Fitting a helical minibinder to FucU

The site on FucU protein posed a mixed chemical problem: exposed hydrophobic side chains lay among acidic groups and stretches of backbone, so a binder had to cover greasy surface while still giving polar groups their partners. A script edited a 77-residue minibinder against this site, making each mutant from the best design so far, the incumbent. All structures and outcomes here were computed, and none was measured.

Target sequence: MLKGIDPRLNADVLYALRAMGHGDMLILSDTNFPSDAIAQTTVHGELLRMENLTVAGAADAILSVMPLDTFVDDFAGRMEIVDDAATIPPVQQEVQDAIAATGETRSMVGIERFAFYDLAREAYAVIQTGERRFYGCIMLRKGVIGPDE

Starting binder: SGEELVREWKREIREALEELKADPGSKEKLYALYDVVRVVKRELARAPGLSAELREEMERHIEETDDAITEVLLANQ

Predicted starting complex, target first:
């Protein structure tokens, strides 16, 4: 354990979060997403796990240490429901609430499901959570911490 | 060679960074730079036969690039 670090963040996740640069994308996935196969194509190259957490719980822990990008509109994204892009399911609203708890006022952008798979292949890393609800798949884009923070 | 590869990666990043510096408000230029850096990071992670010294040099350059991006964007706000 580390002073000032959320205990939900394991060593492998902490390593990846620290190694990410500005603008790098992190994927949080539910248990139905093909996380292992996609993780092999990412910069990190292997699957990270937070399997004891919901996707919102994982997002909350990650956002305790990782800043969100403030320079682009797709600072965070959600996987759209096929043929129902406008509906935000409860699992994604819980993540949006975790984002809002940081003081962020922007909403996650919607990403069409197949575009989400393509985006995930290009990400820095994939973290598989224990989220069992459908469409529990999220992208977070790392920002910066200014020198005066 | 490893040295030629590092030189080529640095050139690609430099060119994209100069494009952003010339137009700091351009989201198109920012996304292009994000993409160049991401591709270089992935290639670096998978580069066969790259010496540890050259790997460290390129990693340091990427960190310097992240700082430079931040400076450009904050100065433009």

In the starting model, the binder's second helix ran from target F71, V72 and their acidic neighbors, past H22 and D24, to the stretch from Q40 to V43. Its third helix lay against target G21, V144 and F71.

Given Y31->L, in the second helix, predicted binding dropped. The tyrosine had rested against target V72 and D74 and hydrogen-bonded to D74, whereas leucine kept only the V72 contact. Contacts around target H22 also shifted, with binder Y34 losing its hydrogen bond and the third helix gaining others. These apparently did not repay the loss.

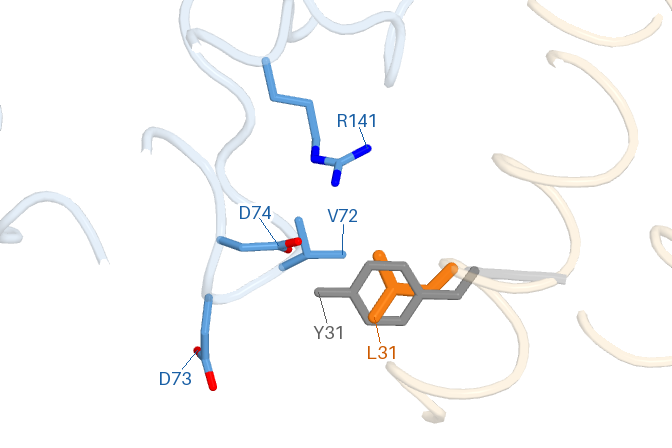
Y31->L is shown with the old side chain gray, the new one orange, and target V72, D73, D74 and R141 blue. Each close-up shows one of several predicted models, with close polar atoms joined by dashes; the text follows the consensus of the predictions, so the two can differ.

In the calculations, Y31->W appeared to compromise binding severely. The mutant could not be placed reliably on the target, so its contacts were unknown. Tryptophan is aromatic too, but its larger ring system may not have fitted where tyrosine met target V72 and D74.

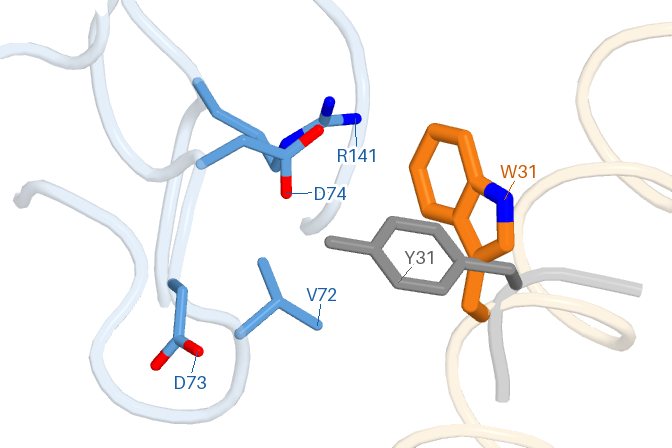
Y31->W is shown beside target V72, D73, D74 and R141.

Y31->N left the binder's predicted hold looser than the incumbent's, with no dependable bound structure. Asparagine can donate a hydrogen bond, but was probably too short to reach target D74 while covering V72. Tyrosine stayed at this position.

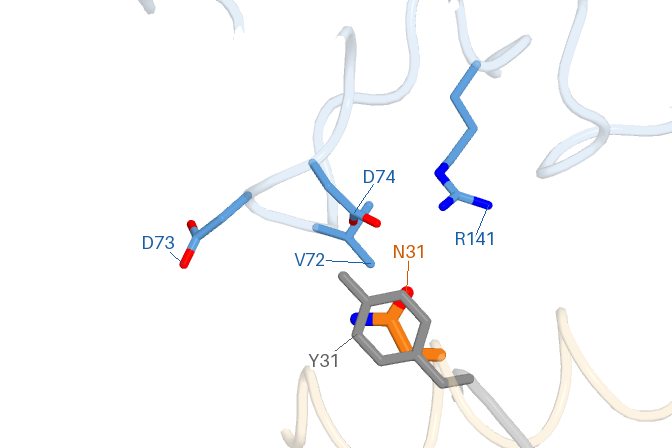
Y31->N is shown beside target V72, D73, D74 and R141.

Against the incumbent, the mutant with Y34->S and R46->N lost heavily on predicted affinity, and its placement was uncertain. Binder Y34 had lain against target H22, G23 and V72 and hydrogen-bonded to H22 and D69. Farther along the second helix, R46 had bonded to the backbone of target Q40 and T42. Both replacements were shorter and may have fallen out of reach, but their effects could not be separated.

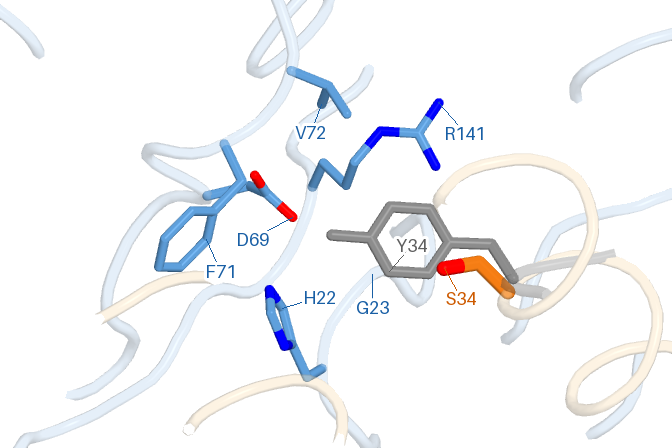
Y34->S is laid onto the earlier design's pose, with target H22, G23, D69, F71, V72 and R141.

The binder bearing I69->K, in the third helix, outperformed the incumbent in the prediction. Isoleucine had only grazed target H22, while lysine lay against it and hydrogen-bonded to its backbone. A long, flexible chain ending in an amine can supply both packing and a donor, which probably explained the gain. K69 was carried forward.

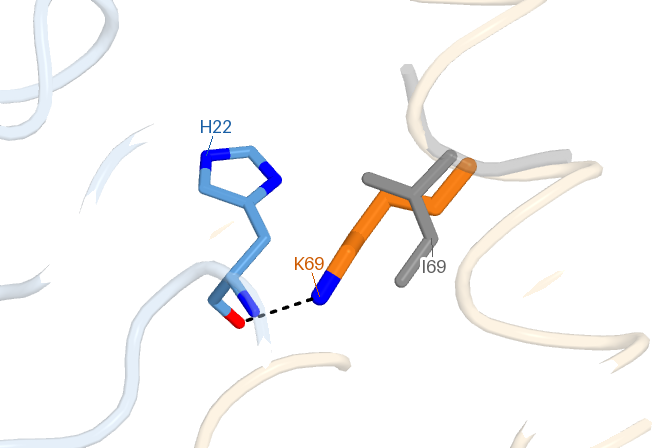
I69->K is shown beside target H22.

The main point about the pair L30->D and K41->V was that it greatly weakened the predicted interaction. No trustworthy complex emerged. In the incumbent's second helix, L30 had covered target F71 and V72, while K41 formed a salt bridge with target D24 and leaned on V43. Aspartate would bring charge to a hydrophobic patch and valine could not keep the salt bridge, so either edit might have been responsible.

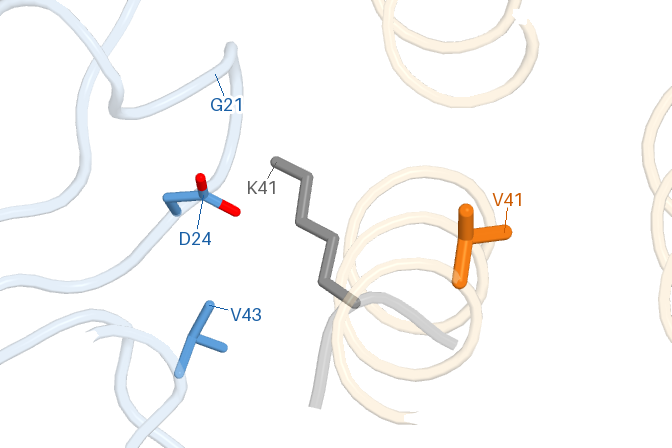
K41->V is laid onto the earlier design's pose, with target G21, D24 and V43.

With L30->F alone, computed binding fell sharply, and the binder's position became uncertain. Phenylalanine preserved the hydrophobic character of leucine, which suggested that the space beside target F71 and V72 also selected for size and shape.

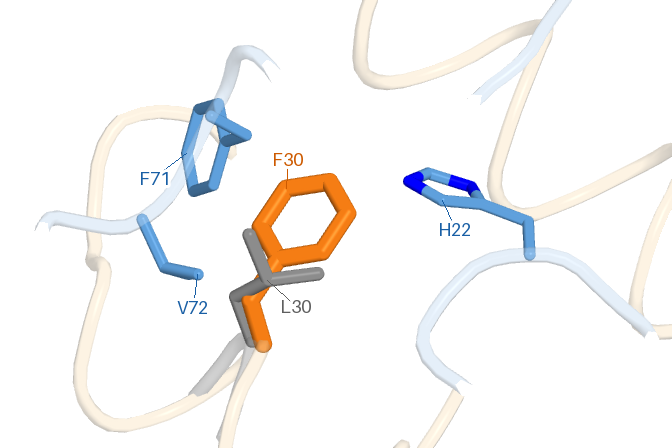
L30->F is shown beside target H22, F71 and V72.

According to the model, L73->E in the third helix appeared to harm binding badly. Glutamate still touched target F71, as leucine had, and added a hydrogen bond to target H22. Binder T70 also gained a bond to H22, and binder R46 to the backbone of target T41. These contacts did not explain the result, although stripping water from a carboxylate beside an aromatic ring may have cost more than the new bonds returned.

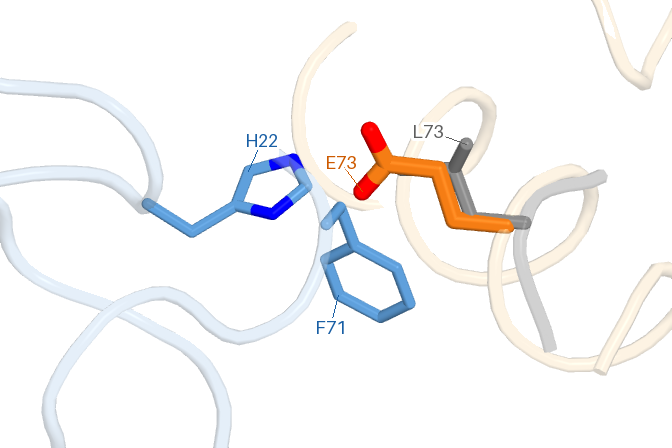
L73->E is shown beside target H22 and F71.

Together, L30->Y and A45->S left the expected hold far looser, with no reliable bound arrangement. Binder A45, in the second helix, had only brushed target V43. The earlier phenylalanine result made a bulky ring at binder position 30 the likelier cause, but a contribution from serine could not be excluded.

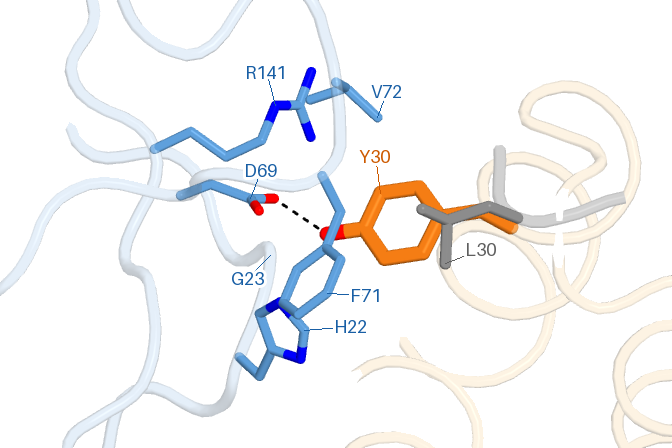
L30->Y is shown beside target H22, G23, D69, F71, V72 and R141.

Set against the incumbent, the R46->K mutant roughly tied on predicted affinity. In this incumbent's model, arginine only skimmed target Q40 and T41, and lysine made similarly slight contact with these and with target T42. One long, positive side chain seemed to serve about as well as another here, and R46 was retained.

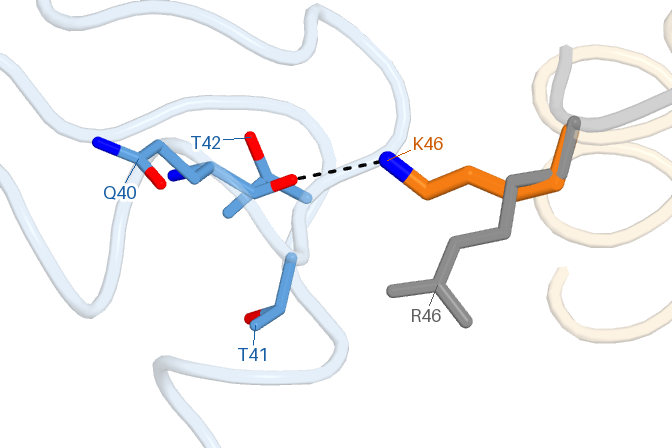
R46->K is shown beside target Q40, T41 and T42.

The binder bearing Y34->I and L74->P was predicted to perform far below the incumbent, and its contacts could not be assigned. Isoleucine lacked the hydroxyl with which tyrosine could bond to target H22 and D69. Proline replaced a leucine that had touched target F71, and may also have distorted the end of the third helix, since it has no backbone amide hydrogen. Neither edit was tested alone.

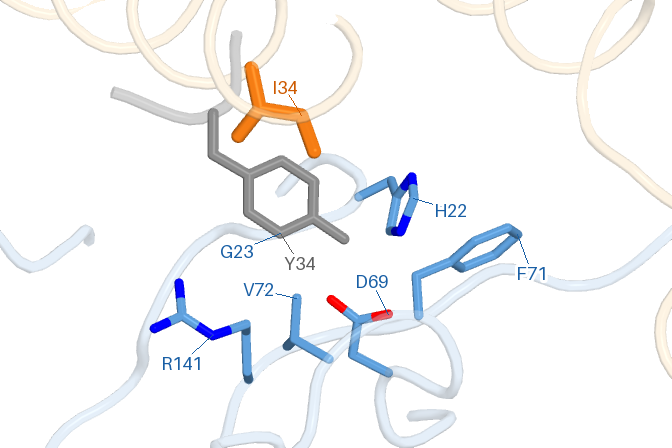
Y34->I is shown beside target H22, G23, D69, F71, V72 and R141.

What mattered about K41->H with L73->D was that the pair weakened the modelled interaction greatly, leaving no credible complex. Histidine, shorter than lysine and mostly neutral, was unlikely to preserve the salt bridge to target D24. Aspartate put an acid where leucine had met target F71, as glutamate had done earlier. Both were plausible causes.

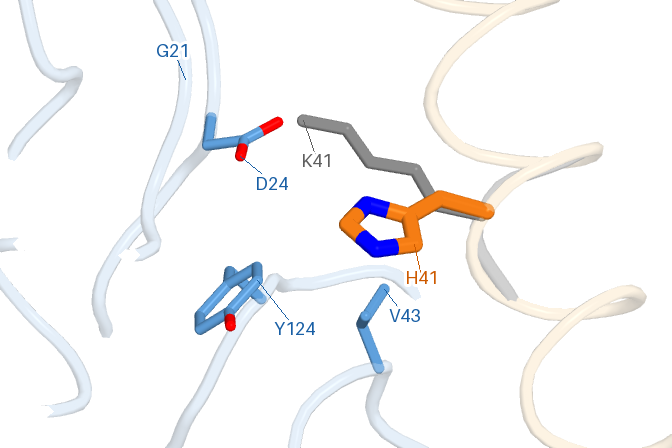
K41->H is laid onto the earlier design's pose, with target G21, D24, V43 and Y124.

Given Y34->L and L73->T, expected binding dropped steeply, and the bound geometry was unresolved. Leucine could not reproduce the tyrosine's hydrogen bonds, and threonine offered target F71 less hydrophobic surface. Every mutant lacking binder Y34 had fared badly, though each also carried another edit.

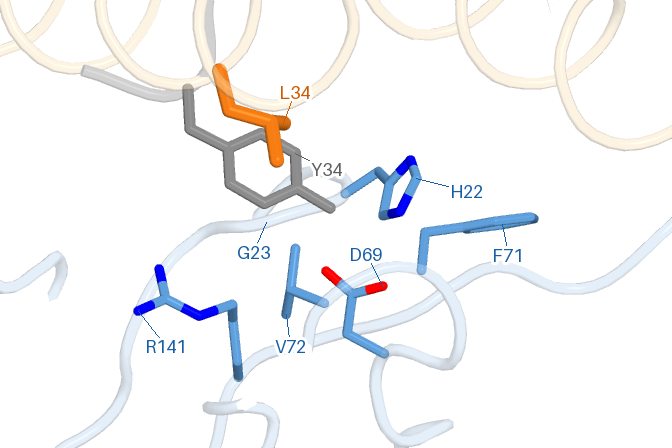
Y34->L is shown beside target H22, G23, D69, F71, V72 and R141.

In the calculations, K27->S in the second helix appeared to impair binding severely, and the mutant found no convincing placement. The lysine, paired with target D73 in the starting model, hydrogen-bonded to the backbone of target F71 in the incumbent. Serine was probably too short for either role.

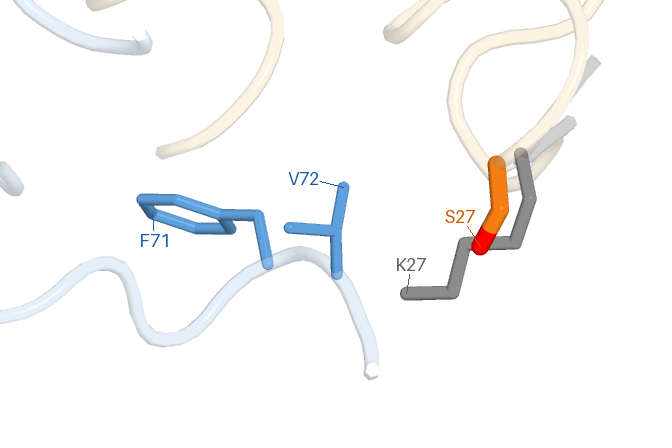
K27->S is laid onto the earlier design's pose, with target F71 and V72.

R42->K, also in the second helix, left the predicted hold tighter than the incumbent's. Lysine kept both the hydrogen bond to the backbone of target T41 and the salt bridge with target E122, so the contacts offered no explanation for the gain. K42 joined K69 in the incumbent.

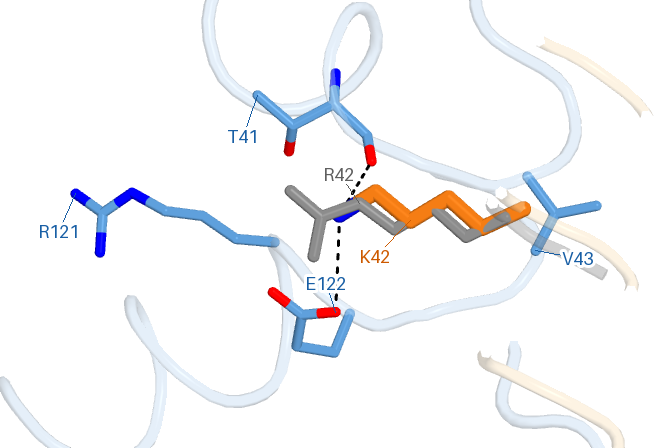
R42->K is shown beside target T41, V43, R121 and E122.

Against that incumbent, the mutant with A45->N and T70->Y won on predicted affinity. Asparagine hydrogen-bonded to the backbone of target V43, which alanine had scarcely reached. In the third helix, tyrosine kept threonine's contact with target V144 and extended to target F71. Binder R38 gained a bond to the backbone of target E122, while binder K42 lost its salt bridge to E122 and took over from K41 against target V43. Either the added hydrogen bonding or the wider hydrophobic cover could have helped, and both edits were carried forward.

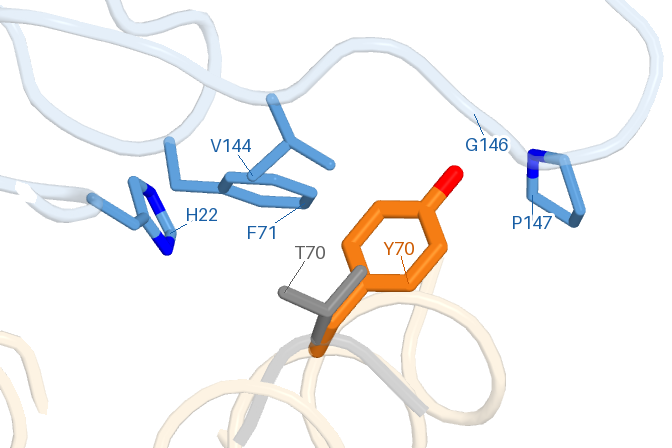
T70->Y is shown beside target H22, F71, V144, G146 and P147.

The binder bearing L73->Y underperformed the incumbent by a wide predicted margin. Tyrosine still met target F71, but binder Q77 lost its contact there, while binder D66 gained a bond to the backbone of target H22. These modest shifts hardly accounted for so large a loss, although another ring near binder Y70 may have crowded the patch.

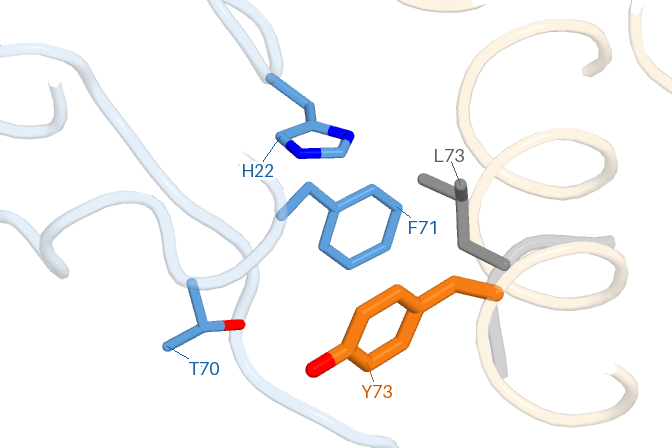
L73->Y is shown beside target H22, T70 and F71.

The best design overall therefore carried R42->K, A45->N, I69->K and T70->Y. It was predicted to bind far better than the starting binder, and its interface was modelled with confidence.

Final binder: SGEELVREWKREIREALEELKADPGSKEKLYALYDVVRVVKKELNRAPGLSAELREEMERHIEETDDAKYEVLLANQ

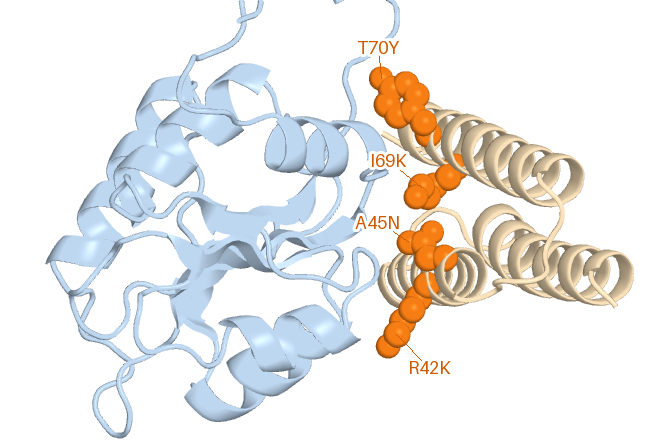
The whole final complex is shown with the target pale blue, the binder pale orange, and side chains that differ from the start as orange spheres.

The predictions favored closely fitted hydrophobic cover over target F71 and V72, with leucine at binder positions 30 and 73. They favored tyrosine at 31, where it combined packing with a hydrogen bond to target D74, and probably at 34, facing target H22 and D69. Around this core they favored long, positive binder side chains: K27 and K69 reaching the target backbone, lysine over arginine at 42, and either at 46. Binder R38 and K41 paired with target E122 and D24, though neither was tested alone, and binder N45 and Y70 were favored as a pair. The changes to avoid, on these predictions, were aromatic or acidic replacements for L30 and L73, loss of Y31 or Y34, and shortening of K27.